Designing a nanobody against a bacterial aspartyl protease

The target was a bacterial aspartyl protease: MGYNIFKMKENLQLKTRVKIANPTDISKYEEVDVIIDTGATFSVIKRERLKRLGISPIRKKKLKLANGDIIERDWGGACFIIEGKGEGVSDVIFAEENDTELLGLLSLEGMALSVDTKTGELKPIELFLL

The starting nanobody, numbered sequentially along its chain, was: QVQLQESGGGLVQAGGSLRLSCAASGSNIGLGRMTWYRQAPGKQREWVATMSGLSKLTYASSVEGRFTLSRDNAKNTVYLQMNSLKPEDTAVYYCNLRILLEDYWGQGTQVTVSS

Here is the predicted structure of the unmutated complex.
Amino acid sequence: MGYNIFKMKENLQLKTRVKIANPTDISKYEEVDVIIDTGATFSVIKRERLKRLGISPIRKKKLKLANGDIIERDWGGACFIIEGKGEGVSDVIFAEENDTELLGLLSLEGMALSVDTKTGELKPIELFLL
Amino acid sequence: QVQLQESGGGLVQAGGSLRLSCAASGSNIGLGRMTWYRQAPGKQREWVATMSGLSKLTYASSVEGRFTLSRDNAKNTVYLQMNSLKPEDTAVYYCNLRILLEDYWGQGTQVTVSS
Repeated sequence: MGYNIFKMKENLQLKTRVKIANPTDISKYEEVDVIIDTGATFSVIKRERLKRLGISPIRKKKLKLANGDIIERDWGGACFIIEGKGEGVSDVIFAEENDTELLGLLSLEGMALSVDTKTGELKPIELFLL
Repeated sequence: QVQLQESGGGLVQAGGSLRLSCAASGSNIGLGRMTWYRQAPGKQREWVATMSGLSKLTYASSVEGRFTLSRDNAKNTVYLQMNSLKPEDTAVYYCNLRILLEDYWGQGTQVTVSS
């Protein structure tokens, strides 16, 4: 199955189908349709999904809300895969019940992908070892 | 380059309504977070409402039930419908777009609610 990328003229919502896996066994995964949110640093994924994949929190991270409040959430690492586009291991926030699942900027960069902010298109980027 | 333009402010009697607009250029608003803030004279800027990913809407408790966010995708514009206005809603209203972890701000639009 593909993912949903919308052109700027007709669609403003950017969603993609992503496979989420434990980095230690990427053959076992769950697929989710998530909103790409480049205003978020980290991806946010439901706790029960991460638990089923055997992904445990490493520690808590402090996160700033739009109202200026600082909250804490469990934090860990997951493998994110967009079929035909890229894959990578990056930070994941364990969602609380009312949090929305989303794919954040660091996960896109971890997959060697950028988003064209006019069109919503995911494009490969070069990776530098320097 | 991303630019934001607020409009729709003005003078209104208490109990009235106004609709603010934030038109964006240079970027698709659906790829980021759009937030309204306001600042009254002599006060710190306060958060009003956020549209995250164009699917989740959150509001400050002081405006919940009276203010409504919406969008027009074709115009790349977010709206703040303000109903049942009170004198304490008097402020300069600013829109913000956070995209690729950078913040962009408009110049603000004045809202004045007379009693």

All structures and effects on binding were computed rather than measured, and may be mistaken.

The first candidate combined p.Gly26Phe, p.Gly32Val and p.Leu100Thr, and was expected to reduce affinity greatly. In the binder's CDR3 loop, Leu100 had rested against target Thr38 and Thr117, while Gly32 in CDR1 lay just beside target Asp37 to Gly39. No reliable binding pose emerged, so crowding by valine and loss of leucine's nonpolar surface were only possible explanations. The starting design remained the parent sequence.

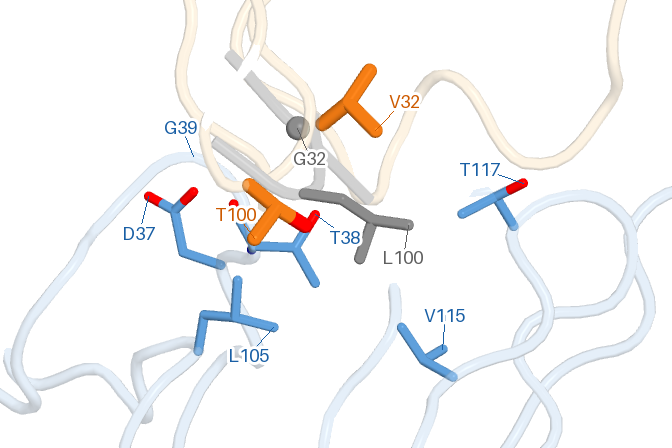
Edits p.Leu100Thr and p.Gly32Val are overlaid on the parent pose near target Asp37, Thr38 and Thr117, with old side chains gray, new ones orange and target residues blue. In every panel, a dashed line is a polar contact in that particular model; some don't hold up in repeat predictions, and the text doesn't count them.

The CDR1 edits p.Gly26Asp, p.Leu31Asp and p.Arg33Ser came next, and a large drop in affinity was expected. Binder Leu31 had nestled among target Leu14, Val115, Thr117 and Gly120, and binder Arg33 had formed a salt bridge with target Asp37. The new complex could not be modelled with confidence, but placing a carboxylate in leucine's largely nonpolar site was plausibly costly.

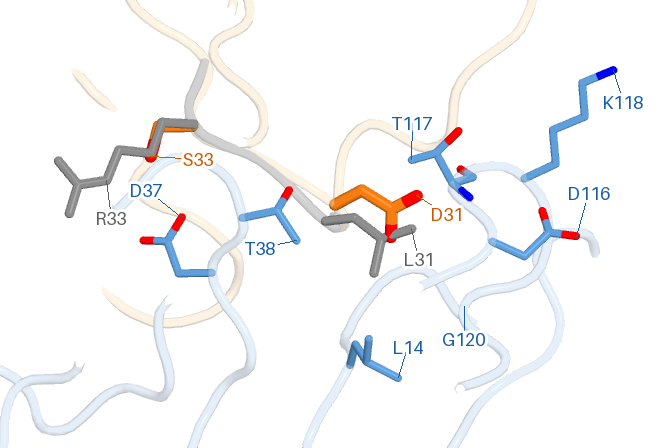
Edits p.Leu31Asp and p.Arg33Ser are overlaid on the parent pose near target Leu14, Asp37 and Thr117.

Together, p.Ser27Pro, p.Leu31Trp and p.Gly32Tyr were expected to reduce affinity sharply. Binder Ser27 and Leu31 had both leaned on target Thr117, and the Leu31 backbone had hydrogen-bonded to target Thr38. Two adjacent aromatic side chains may have been too bulky, or proline may have bent CDR1; without a dependable pose, the cause stayed open.

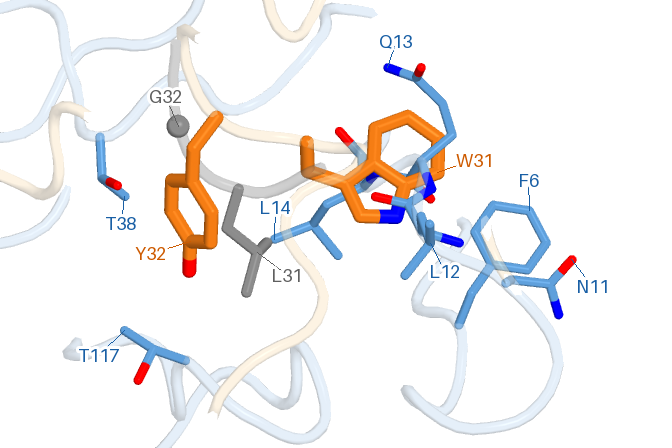
Edits p.Leu31Trp and p.Gly32Tyr are overlaid on the parent pose near target Leu12, Leu14 and Thr38.

For p.Asn28Gln, p.Ile29Phe and p.Leu100Thr, the expectation was much lower affinity. Binder Asn28 had shared a backbone hydrogen bond with target Thr117, whereas binder Ile29 had made no consistent contact. The candidate had no trustworthy pose. Threonine branches close to the main chain and might have disturbed the backbone bonds from binder position 100 to target Thr38, although the CDR1 edits could also have been responsible.

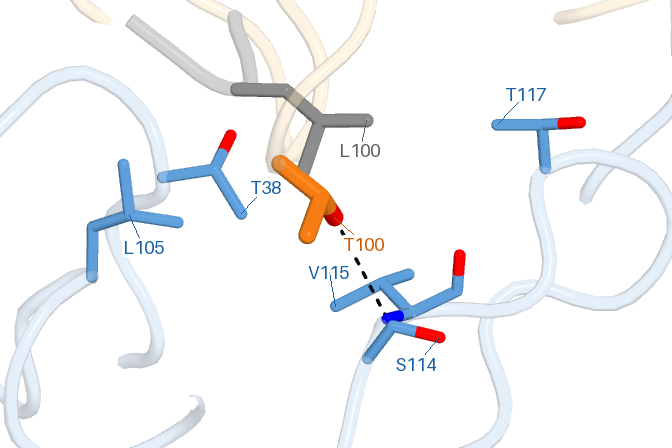
Edit p.Leu100Thr is shown with target Thr38, Leu105, Val115 and Thr117.

A candidate carrying p.Ser52Gly, p.Lys56Arg and p.Leu100Tyr was expected to enhance affinity. Binder Tyr100 kept leucine's contacts, reached target Leu105 and hydrogen-bonded to the backbone of target Val115, as suits a ring tipped with a hydroxyl. In CDR2, the edits at 52 and 56 gave up hydrogen bonds to target Asp37 and Asn98, respectively, while binder Leu54 gained contacts with target Asp99 and Thr100. The gains apparently outweighed these losses and some lost packing by binder Arg98 and Ile99. All three edits entered the parent sequence.

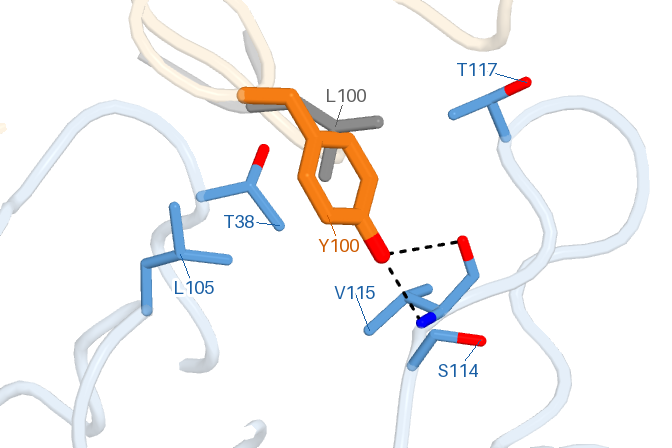
Edit p.Leu100Tyr is shown with target Thr38, Leu105, Val115 and Thr117.

Pairing p.Ser27Thr with p.Leu101Thr greatly reduced the expected affinity. Leu101 in CDR3 had covered target Gly39, Ala40 and Leu105 and made a backbone hydrogen bond with target Thr38; the shorter, more polar threonine only grazed Leu105. Binder Thr27 gained a hydrogen bond and packing at target Thr117, so the losses at position 101 seemed the likelier cause.

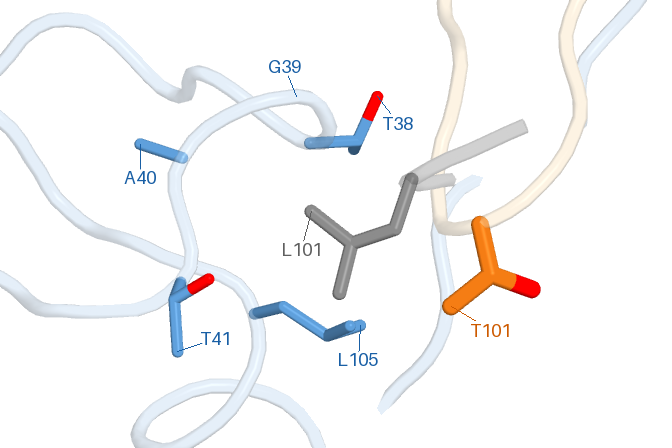
Edit p.Leu101Thr is shown with target Thr38 to Thr41 and Leu105.

With p.Gly30His, p.Thr50Ile and p.Gly53Ser, affinity was expected to fall steeply. Binder Thr50 had rested on target Ala66. Binder Gly30 had skimmed target Leu14, and binder Gly53 had lain near target Asp37, Thr100 and Leu102. These glycine sites may have lacked room for side chains, but there was no convincing pose in which to check.

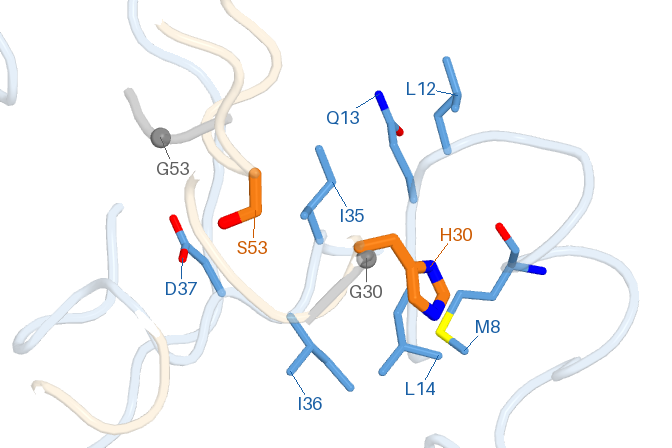
Edits p.Gly53Ser and p.Gly30His are overlaid on the parent pose near target Leu14, Ile35 and Asp37.

The edits p.Arg33Lys and p.Leu54Phe were expected to reduce affinity. Binder Lys33 kept the salt bridge to target Asp37 and added a hydrogen bond to the target Gly39 backbone, but lost arginine's packing against Asp37 and Ala40. Binder Phe54 retained leucine's contacts and also reached target Ile71. With gains alongside losses, the contacts did not clearly explain the decline.

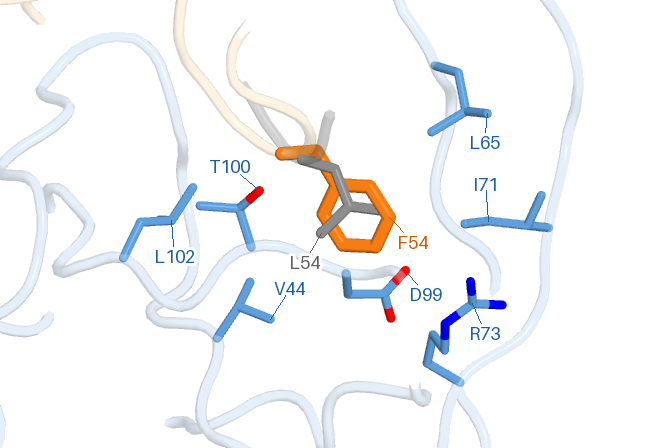
Edit p.Leu54Phe is shown with target Val44, Ile71, Asp99 and Thr100.

Combining p.Gly53Leu and p.Arg56Thr in CDR2 brought a large expected loss of affinity. Both original residues had only brushed the target, around Thr100, and the candidate could not be placed reliably. Leucine may have overfilled the space beside target Asp37, since a glycine with little contact can still matter by allowing close approach.

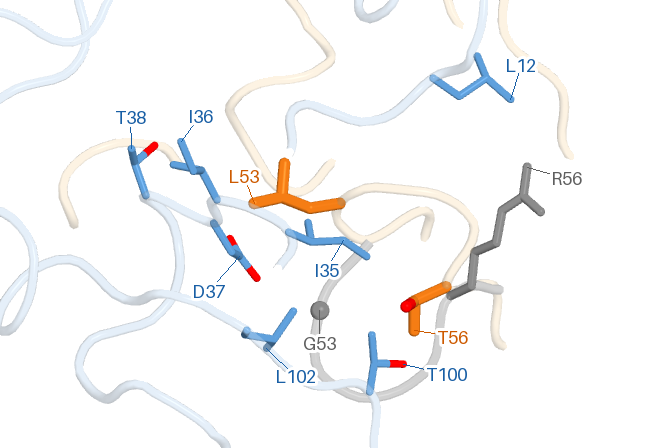
Edits p.Gly53Leu and p.Arg56Thr are overlaid on the parent pose near target Ile35, Asp37 and Thr100.

Next came p.Ser27Ala and p.Arg33His, which were expected to enhance affinity. Binder His33 replaced the salt bridge to target Asp37 with a hydrogen bond and lay against Asp37 and Gly39, while binder Ala27 remained peripheral. Elsewhere, binder Leu31 reached target Ile36, and binder Ile99 regained target Thr117. A more compact polar residue at 33 may have let the loops settle closer. Both edits joined the parent sequence.

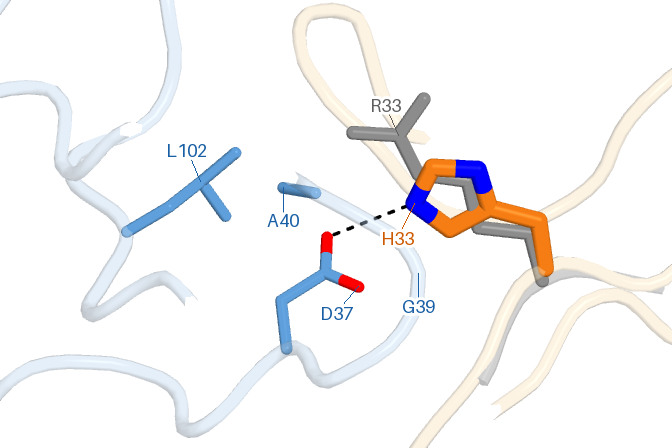
Edit p.Arg33His is shown with target Asp37, Gly39, Ala40 and Leu102.

A candidate with p.Leu54Phe, p.Arg56Thr and p.Ile99Val was expected to reduce affinity greatly. Binder Phe54 added packing against target Leu65 and Ile71 but lost its bond to the backbone of target Thr100. The shorter Thr56 and Val99 no longer lay against target Asn11 and Thr117, respectively, and binder Leu31 and His33 also lost some packing. The ring's extra surface apparently could not offset these scattered losses.

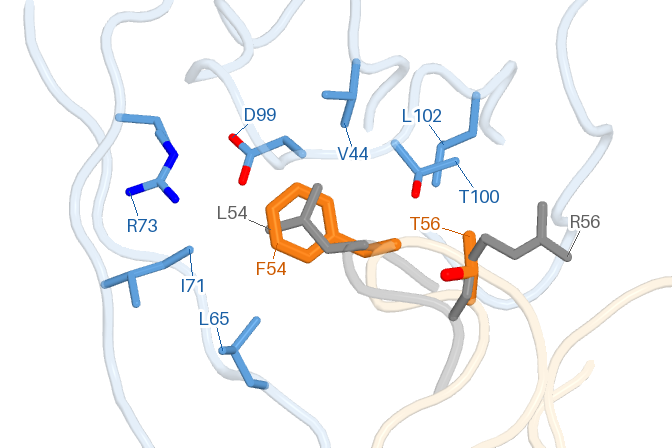
Edits p.Leu54Phe and p.Arg56Thr are shown with target Val44, Leu65, Ile71 and Thr100.

After p.Gly32Arg, p.Thr35Glu and p.Leu101Lys, expected affinity was far below that of the parent sequence. Binder Leu101 had fitted against target Gly39, Ala40, Thr41 and Leu105, none of which offered lysine an opposite charge. Binder Gly32 and Thr35 had made only glancing contacts. No credible pose was found, but burying new charges could have been unfavorable.

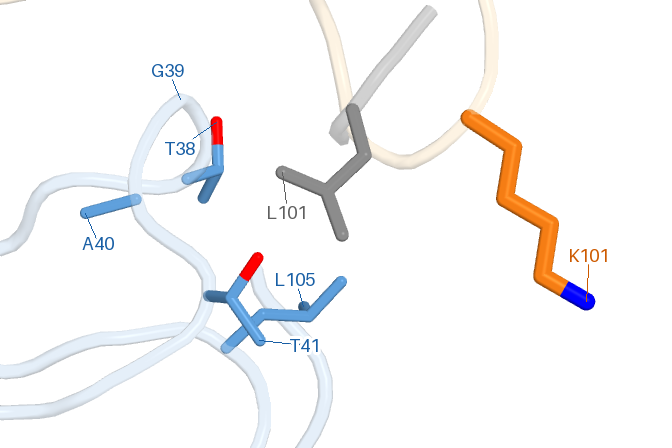
Edit p.Leu101Lys is overlaid on the parent pose near target Thr38 to Thr41 and Leu105.

Introducing p.Gly26Asp, p.His33Gln and p.Tyr100Asn enhanced the expected affinity. Where glycine had scarcely made contact, binder Asp26 formed a salt bridge with target Lys118. Binder Gln33, whose amide can both donate and accept hydrogen bonds, kept histidine's contacts and added a bond to the target Gly39 backbone. The binder's Gly53 backbone also bonded to target Asp37. Binder Asn100 lost tyrosine's packing and its bond to target Val115 but preserved the backbone bonds to target Thr38, suggesting that the ring was dispensable in this combination. This candidate became the parent sequence.

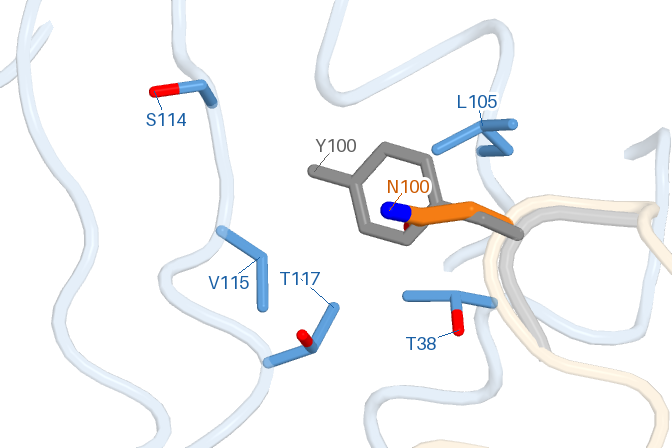
Edit p.Tyr100Asn is shown with target Thr38, Leu105, Val115 and Thr117.

The pair p.Gly32Tyr and p.Arg56Lys was expected to reduce affinity severely. In this parent, binder Arg56 had formed a salt bridge with target Asp37, hydrogen-bonded to target Gln13 and lain along target Ile35 and Thr100. Lysine, with the same charge but no broad guanidinium group, merely brushed Thr100. Binder Tyr32 engaged target Thr117, but its neighbor Leu31 lost its backbone bonds to target Thr38, suggesting that CDR1 had been displaced.

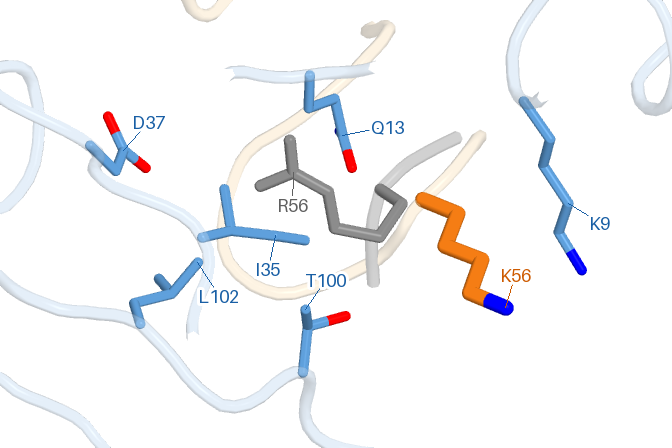
Edit p.Arg56Lys is shown with target Gln13, Ile35, Asp37 and Thr100.

For p.Gly32Leu with p.Gly52Asn, a large reduction in affinity was expected. Both binder glycines had sat at the edge of target Asp37. The candidate's pose was too uncertain to interpret, although crowding would fit the other replacements of Gly32.

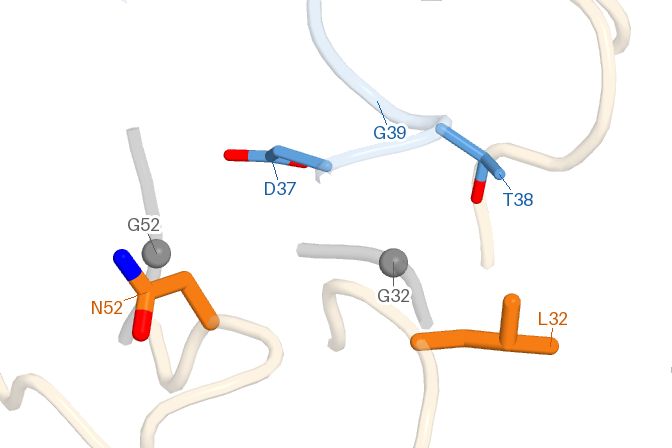
Edits p.Gly32Leu and p.Gly52Asn are shown with target Asp37, Thr38 and Gly39.

The CDR2 edits p.Gly53Ser and p.Ser55Ile were expected to reduce affinity greatly. Binder Ser53 lacked glycine's backbone hydrogen bond to target Asp37, while position 55 only traded a faint contact with target Thr100 for one with Asp99. Even a small side chain at 53 may have hindered the loop's approach.

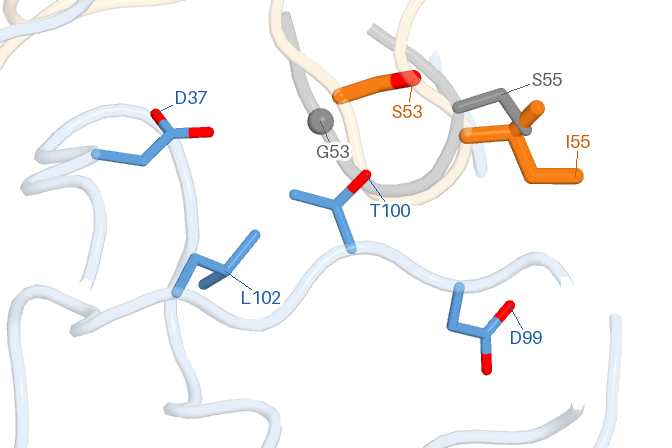
Edits p.Gly53Ser and p.Ser55Ile are shown with target Asp37, Asp99, Thr100 and Leu102.

The best design overall carried p.Gly26Asp, p.Ser27Ala, p.Arg33Gln, p.Ser52Gly, p.Lys56Arg and p.Leu100Asn. Its interface was modelled with confidence, and its expected affinity was far above that of the start. Its sequence was: QVQLQESGGGLVQAGGSLRLSCAASDANIGLGQMTWYRQAPGKQREWVATMGGLSRLTYASSVEGRFTLSRDNAKNTVYLQMNSLKPEDTAVYYCNLRINLEDYWGQGTQVTVSS

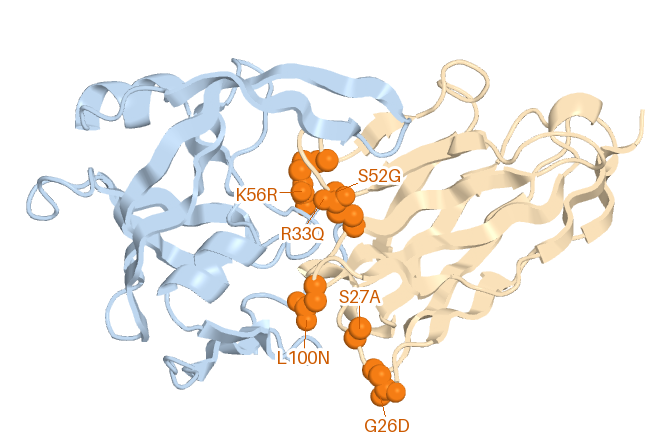
The final complex is shown with the target pale blue, the binder pale orange and the side chains that differ from the start as orange spheres.

The predictions favored a binder that surrounded target Asp37 to Gly39 with hydrogen bonds. The backbones of binder positions 31, 100 and 101 held Thr38, while binder Gln33, Gly53 and Arg56 converged on Asp37. Position 33 suited a neutral polar side chain, and position 56 suited arginine. Around this center, the models favored leucines at binder positions 31, 54 and 101 for packing, isoleucine at 99 against target Thr117, and an acidic residue at 26 facing target Lys118. Position 100 accommodated leucine, tyrosine or asparagine, each with its backbone bonds intact.

The predictions disfavored candidates that replaced binder Gly32 or Gly53, put aspartate or tryptophan at 31, or made position 101 polar or charged. The same held for phenylalanine at 54, threonine or lysine in place of Arg56, and threonine at 100. Because every candidate contained several edits, these preferences were inferred from patterns, and none was established for one edit alone.